The site on this DUF4333 domain-containing protein from Streptomyces poses a mixed chemical problem. A helical face sets charged side chains among aliphatic and aromatic ones, while a neighbouring strand offers backbone groups for hydrogen bonding. An 85-residue minibinder has to accommodate both surfaces at once.

Target sequence: MLEADASPAAGAAFSEQLEYELRGRTLKMAGAPGATTATCPDGLESSKGTTTTCSVTYDGLKVEWTVRIGDNAAWSDQYVQYEATPNSGILTRDGVARLLYGNYSTMDYALCNDIPAAALVPLNTESKYRCEIVFPGKQPTGYASPVRATEAGPRAA

Starting binder: MKVEWSEELEELFEEVKEVFKKHGLRVKVIDDDDDDFIVIISPLEEYPGDGWVMVKNVKSLEELEKFFKKVLKYLLEKDKEEEKR

Predicted complex (target, then binder):
Amino acid sequence: MLEADASPAAGAAFSEQLEYELRGRTLKMAGAPGATTATCPDGLESSKGTTTTCSVTYDGLKVEWTVRIGDNAAWSDQYVQYEATPNSGILTRDGVARLLYGNYSTMDYALCNDIPAAALVPLNTESKYRCEIVFPGKQPTGYASPVRATEAGPRAA
Amino acid sequence: MKVEWSEELEELFEEVKEVFKKHGLRVKVIDDDDDDFIVIISPLEEYPGDGWVMVKNVKSLEELEKFFKKVLKYLLEKDKEEEKR
């Protein structure tokens, strides 16, 4: 499980808690360890209907999250629901490697094009990065399938 | 840490990294909480549109050591062939 470092102190402002949450969600999207920072507007209130944009970086790549604050949770008035949508996805070489390991435990190896250490890509759609899975005793065919970034991490198309 | 590398294996990995670097290649090992390893091989220089990445699953320390020795032997033999030209 990828988690952001430096969780907020007890009693931290709502914006600091949201920043920590969005760093974690951005790490999950990248699928690999990396340095994150997050900035939400100063003085952000947890009032219902508030809409704002928070900026999160992953290893220097910038993702903007559009955040909408909702009601208190049905099970506690101490917790606030929110929705957040990123403007971009992130694919990482390590994240794709972890995806392939998790999906194809019996593969001999995979061959991909030049996935960089990290890249911004359109979210939830096929990227230009493609991988072919080669099983034991087989040879590469040259047919590779795209990978895509999702909020839950990289996925095969 | 659930899997510990011997000093001999660590030294072998350092040699592999050095020989790969001489050949313009990066090798990285992801050591998760299991006994399994993910080996990632890619060119050192970033070449949009003309590069490649290889990902290999390795299921034990013994297999990792065998893989390192195999690729090291291959690359060192290629070095000797290039010197003869």

Every structure here is a model, and every gain, loss or preservation of binding is computed rather than measured.

In the starting model, the binder's third strand pairs with the target's strand at Ala110 and Cys112. Its first two strands lie against the target's helical residues Arg93, Asp94, Ala97, Arg98 and Tyr101. Mutations are always in the binder, and each variant is compared with the template, the best design up to that point.

## Position 46

Mutating glutamate 46 to tyrosine is predicted to compromise affinity severely. Binder Glu46 sits in a loop and has no persistent contact with the target, yet the variant cannot be placed with confidence. The contacts do not explain this, and the starting design remains the template.

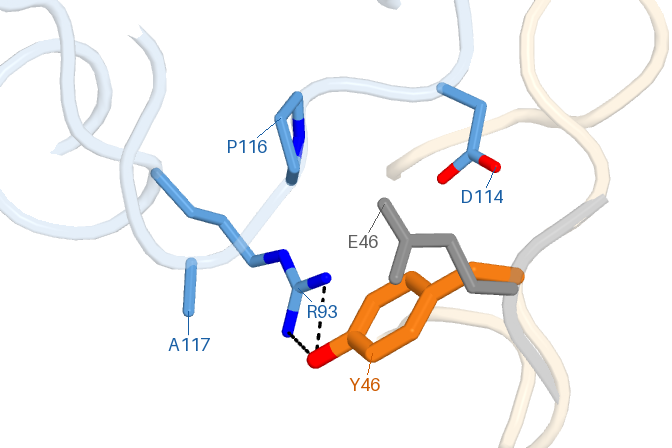
Glutamate 46 to tyrosine, with the old side chain gray, the new one orange, and target Arg93, Asp114, Pro116 and Ala117 blue. Only one of the repeated predictions is pictured each time, with dashes for its possible hydrogen bonds; the discussion ignores those that don't recur across predictions.

## Positions 26 and 30

With arginine 26 to leucine and isoleucine 30 to valine, the target is expected to find the binder a looser partner. Both lie on the first strand. Losing Arg26 should relieve repulsion from target Arg93, but valine shortens a side chain that rests on target Asp94 and Arg98. The variant's pose is uncertain, so neither effect can be confirmed, and both mutations are dropped.

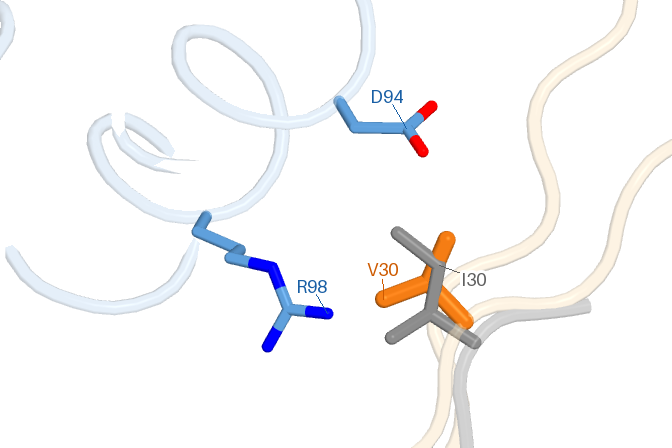
Isoleucine 30 to valine, with target Asp94 and Arg98.

## Position 53

The valine 53 to threonine variant is a stronger predicted binder than the template. Like valine, threonine leans on target Arg93 and makes a main-chain hydrogen bond with Cys112, and nearby binder Gly51 now pairs with the backbone of target Asp114. Threonine keeps the branched shape that suits a strand, and its hydroxyl probably fits these polar surroundings better than a methyl. This becomes the template.

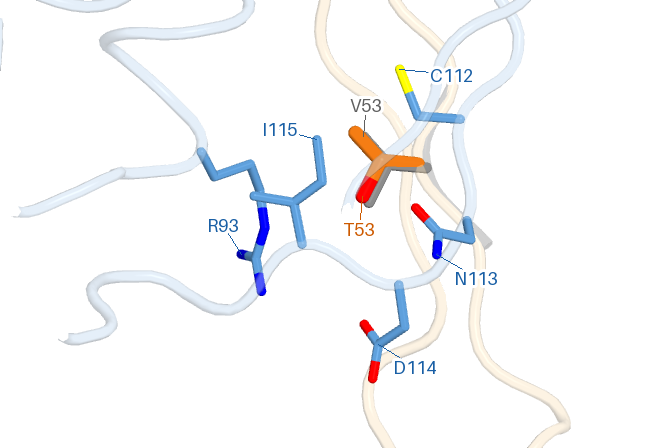
Valine 53 to threonine, with target Arg93, Cys112, Asn113, Asp114 and Ile115.

## Positions 28 and 54

Once lysine 28 to serine and methionine 54 to glutamate are introduced, the modelled binder holds the target more loosely. Serine gives up the lysine's packing and salt bridge with target Asp94. Glutamate still lies on target Tyr109 and also touches Leu111, but brings a charge to a largely nonpolar patch. Contacts appear near target Leu111, Cys112 and Asp114, while others to Arg93, Leu100 and Tyr104 disappear. Either mutation could be responsible, and neither is kept.

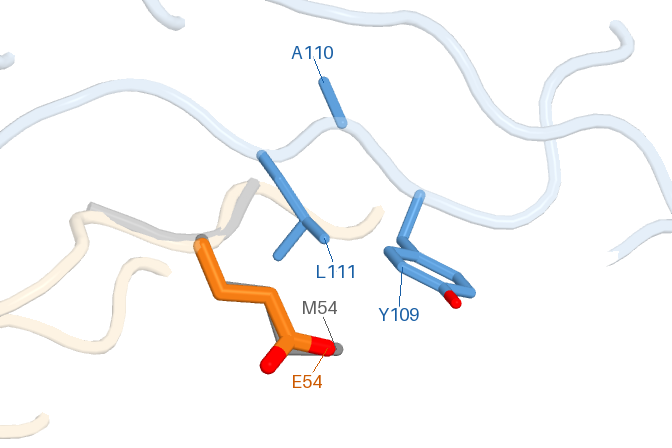
Methionine 54 to glutamate, with target Tyr109, Ala110 and Leu111.

## Positions 26 and 40

For arginine 26 to asparagine with isoleucine 40 to methionine, computed affinity falls sharply. Binder Ile40, on the second strand, nestles against target Arg93, Asp94 and Ala97, and a longer, flexible methionine may fit there poorly. However, no reliable pose emerges, and this pair also removes Arg26, which could matter despite its proximity to target Arg93. The template stands.

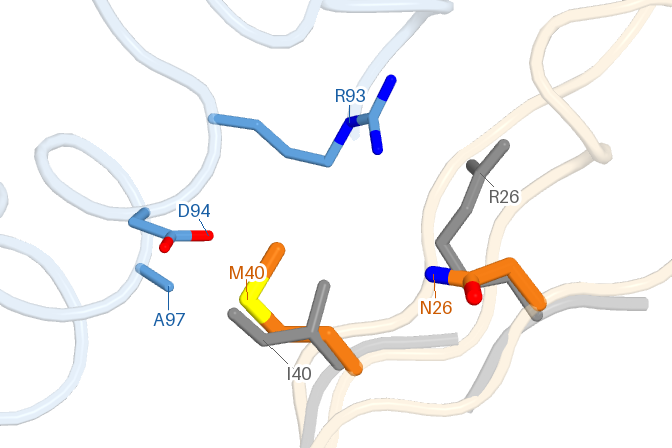
Isoleucine 40 to methionine and arginine 26 to asparagine, with target Arg93, Asp94 and Ala97.

## Positions 38 and 56

If isoleucine 38 to aspartate and lysine 56 to histidine are built in, the prediction is a far looser partner for the target. Binder Ile38 covers target Ala97, Arg98 and Tyr101, where a carboxylate would likely be costly to bury. Binder Lys56 forms a salt bridge and a hydrogen bond with target Asp108, and a shorter, mostly neutral histidine is a poor substitute. With no trustworthy pose, both explanations remain inferences, and the pair is discarded.

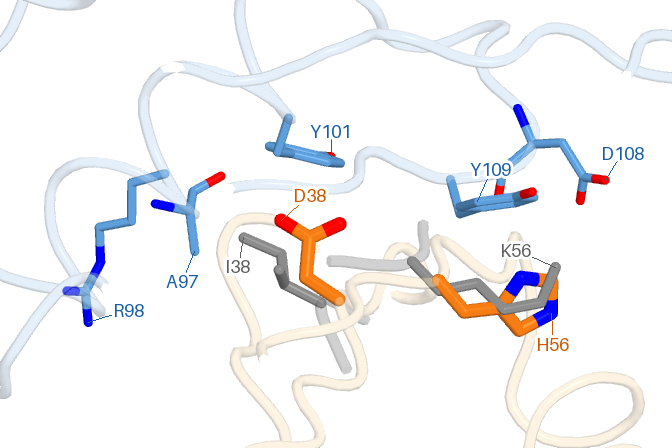
Isoleucine 38 to aspartate and lysine 56 to histidine, overlaid on the template's pose, with target Ala97, Arg98, Tyr101, Asp108 and Tyr109.

## Positions 53 and 55

Against the template, the variant with threonine 53 to tyrosine and valine 55 to phenylalanine is a much weaker predicted binder. Both template residues hydrogen-bond to the target's strand, and Val55 tucks against target Ala97, Leu100 and Met107. Aromatic rings here could prise the strands apart, although the model is too uncertain to show it. Neither is carried forward.

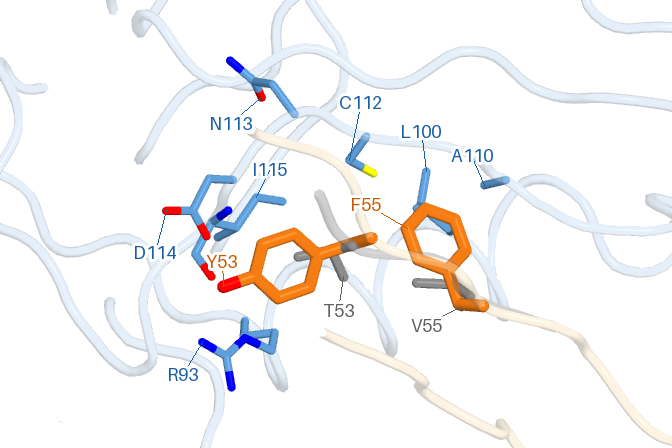
Valine 55 to phenylalanine and threonine 53 to tyrosine, overlaid on the template's pose, with target Arg93, Leu100, Ala110 and Cys112 through Ile115.

## Positions 36 and 46

With aspartate 36 to glycine and glutamate 46 to proline, the binder is expected to grip the target more tightly. Glycine loses the aspartate's hydrogen bond to target Tyr101 and only grazes the ring, which binder Asp32 now contacts. Proline gives up a glancing contact with target Asp114. Binder Thr53 gains hydrogen bonds to the backbone of target Asn113 and Ile115, while binder Ile30 leaves Arg98. The benefit may be indirect, through backbone shape or reduced negative charge, and cannot be assigned to either mutation. Both enter the template.

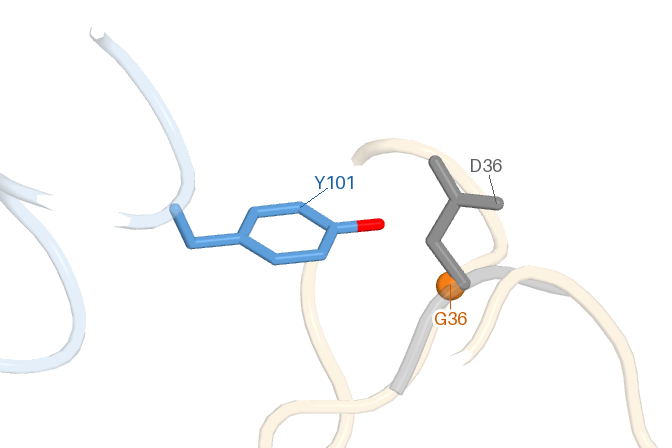
Aspartate 36 to glycine, with target Tyr101.

## Position 36

Glycine 36 to serine leaves predicted affinity essentially unaltered. Serine restores packing and a hydrogen bond to target Tyr101, and binder Ile30 returns to Arg98, but binder Asp32 loses its contact with the tyrosine. The exchange appears to be even, so the template keeps glycine.

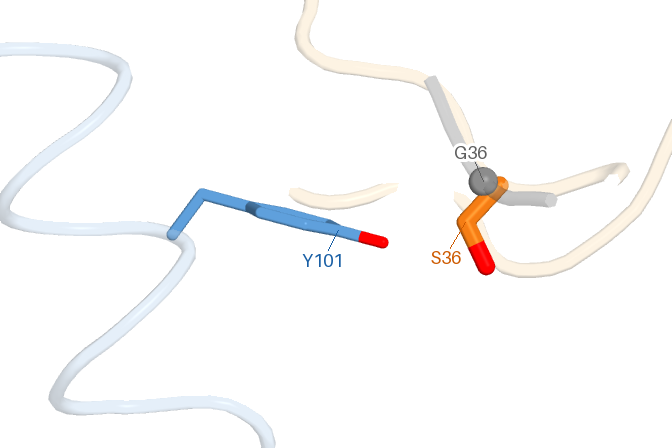
Glycine 36 to serine, with target Tyr101.

## Position 51

Put in glycine 51 to histidine, and the target should find a looser partner, according to the prediction. This loop glycine only brushes target Asn113 and Asp114, whereas histidine touches and hydrogen-bonds to Asp114. Binder Ser42 and Pro43 also gain contacts, but Thr53 loses its hold on target Arg93 and Asn113, and Ile38 leaves Ala97. The new bond apparently does not repay the disturbance, and glycine stays.

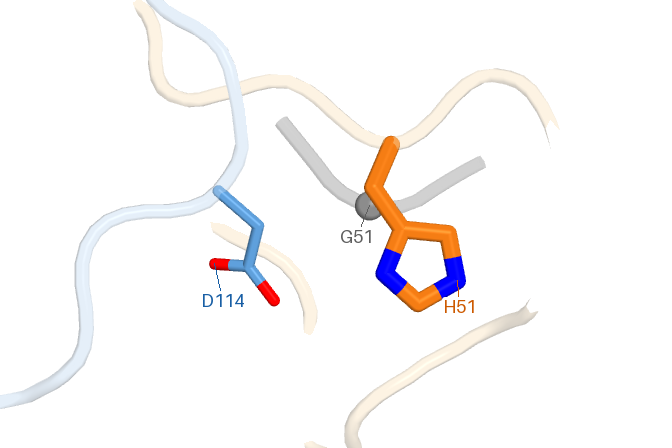
Glycine 51 to histidine, with target Asp114.

## Position 51 again

The glycine 51 to alanine variant is computed to bind more weakly than the template. The methyl meets target Asp114 and binder Ser42 reaches Arg93, with no evident loss, so the contacts do not account for the result. Since both small and large side chains cost something, the loop may need a backbone conformation that glycine adopts most easily. Glycine is retained.

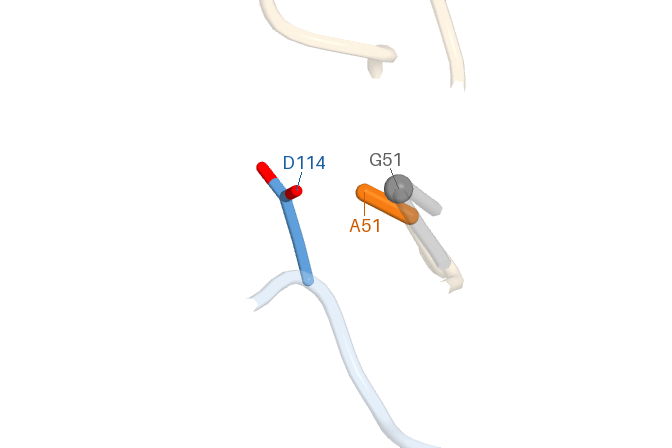
Glycine 51 to alanine, with target Asp114.

## Positions 32, 47 and 57

Given aspartate 32 to methionine, tyrosine 47 to glycine and asparagine 57 to lysine, the modelled binder holds the target far more tightly. Methionine offers target Tyr101 a nonpolar partner in place of a carboxylate. Loop position 47 has no lasting target contact before or after.

At the end of the third strand, Lys57 keeps the asparagine's contacts with target Tyr101, Met107 and the Tyr104 backbone. It adds hydrogen bonds to the backbone of Tyr101 and Ser105, and pairs its own main chain with Asp108. A long side chain tipped with an ammonium group is well suited to reach the carbonyls at a helix end. Elsewhere, binder Asp34 meets target Tyr101 and Thr53 bonds further with Asn113, while Val55 leaves Leu100. Lysine is an attractive explanation, but no variant isolates it. All three mutations join the template.

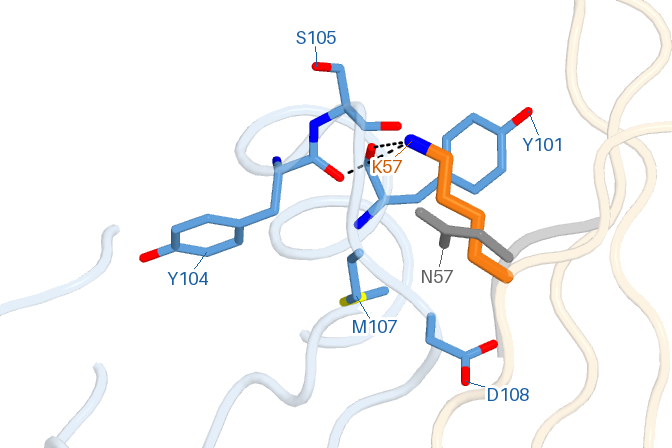
Asparagine 57 to lysine, with target Tyr101, Tyr104, Ser105, Met107 and Asp108.

## Positions 40 and 54

Isoleucine 40 to valine with methionine 54 to isoleucine compromises predicted affinity. Valine keeps target Arg93 but no longer reaches Asp94 or Ala97, and isoleucine keeps target Leu111 but loses Tyr109. Backbone pairing shifts too, with binder Asp50 gaining target Asp114 as Thr53 loses Asn113. Both replacements are hydrophobic, so shorter reach is a likely cause. The template is unchanged.

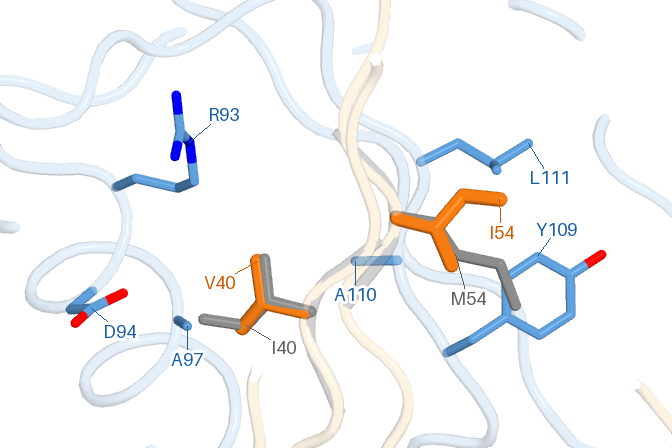
Isoleucine 40 to valine and methionine 54 to isoleucine, with target Arg93, Asp94, Ala97, Tyr109, Ala110 and Leu111.

## Position 72

With leucine 72 to isoleucine, the target is expected to find much the same partner. This position in the binder's second helix has no steady target contact with either isomer. Leucine stays.

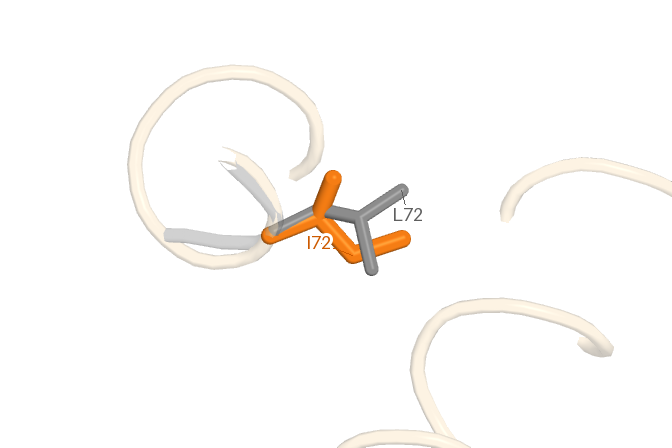
Leucine 72 to isoleucine, with no target residue near enough to draw.

## Position 55

The valine 55 to isoleucine variant is roughly equivalent to the template in predicted binding. Both residues sit on target Ala97 and hydrogen-bond through the main chain to Ala110. The extra carbon seems to fit without finding a new partner, and valine is kept.

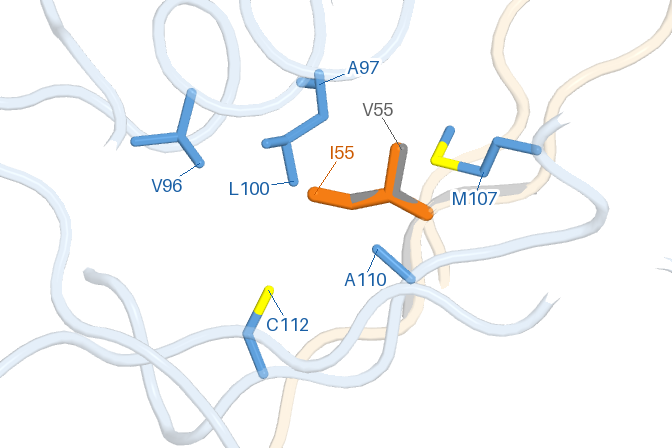
Valine 55 to isoleucine, with target Val96, Ala97, Leu100, Met107, Ala110 and Cys112.

## Position 43

After proline 43 to asparagine, the modelled binder holds the target about as before. Neither residue at this second-strand position engages the target consistently. Binder Ser42 and Pro46 pick up target Arg93 and Asp114, respectively, while Thr53 loses a hydrogen bond to Asn113. These shifts appear to balance, and proline remains.

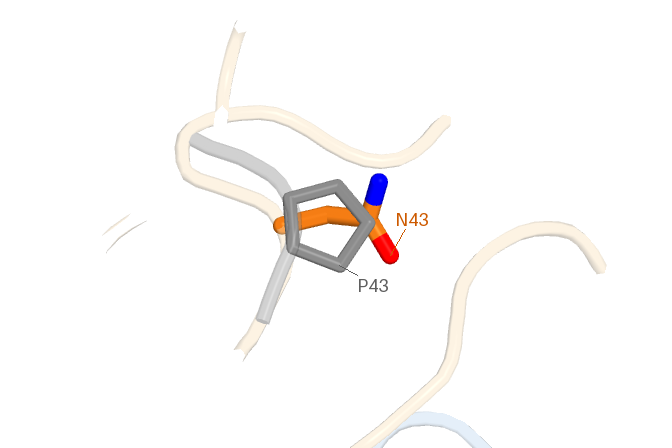
Proline 43 to asparagine, with no target residue near enough to draw.

## What the target wants

The best design carries Met32, Gly36, Pro46, Gly47, Thr53 and Lys57. It is predicted to bind far better than the starting design, and its interface is modelled with confidence.

Final binder: MKVEWSEELEELFEEVKEVFKKHGLRVKVIDMDDDGFIVIISPLEPGPGDGWTMVKKVKSLEELEKFFKKVLKYLLEKDKEEEKR

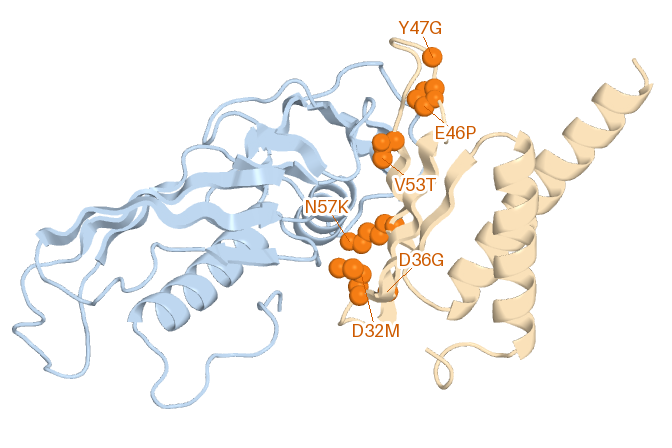
The final complex, with the target pale blue, the binder pale orange, and side chains that differ from the start as orange spheres.

The predictions favor a binder strand, positions 53 to 57, paired with the target's backbone between Asp108 and Asn113. Along it they favor threonine at 53, methionine at 54 across target Tyr109 and Leu111, and valine or isoleucine at 55. The best design then has lysine at 56 for target Asp108, and lysine at 57 for the backbone around Tyr101, Tyr104 and Ser105.

Against the target's helical face, the favored arrangement has isoleucines at binder positions 30, 38 and 40, Lys28 opposite target Asp94, and Met32 and Asp34 at target Tyr101. Several of these preferences rest on combined mutations or modelled contacts alone. Away from the centre, glycine is preferred at 51, and glycine or serine serves at 36.

The predictions advise against tyrosine at 46 and alanine or histidine at 51. Less specifically, since these changes came in pairs, they caution against aromatics at 53 and 55, acids at 38 and 54, shortening the hydrophobic side chains, and replacing Arg26, Lys28 or Lys56. An added contact seems to be worth little unless the strand pairing and nearby loops can accommodate it.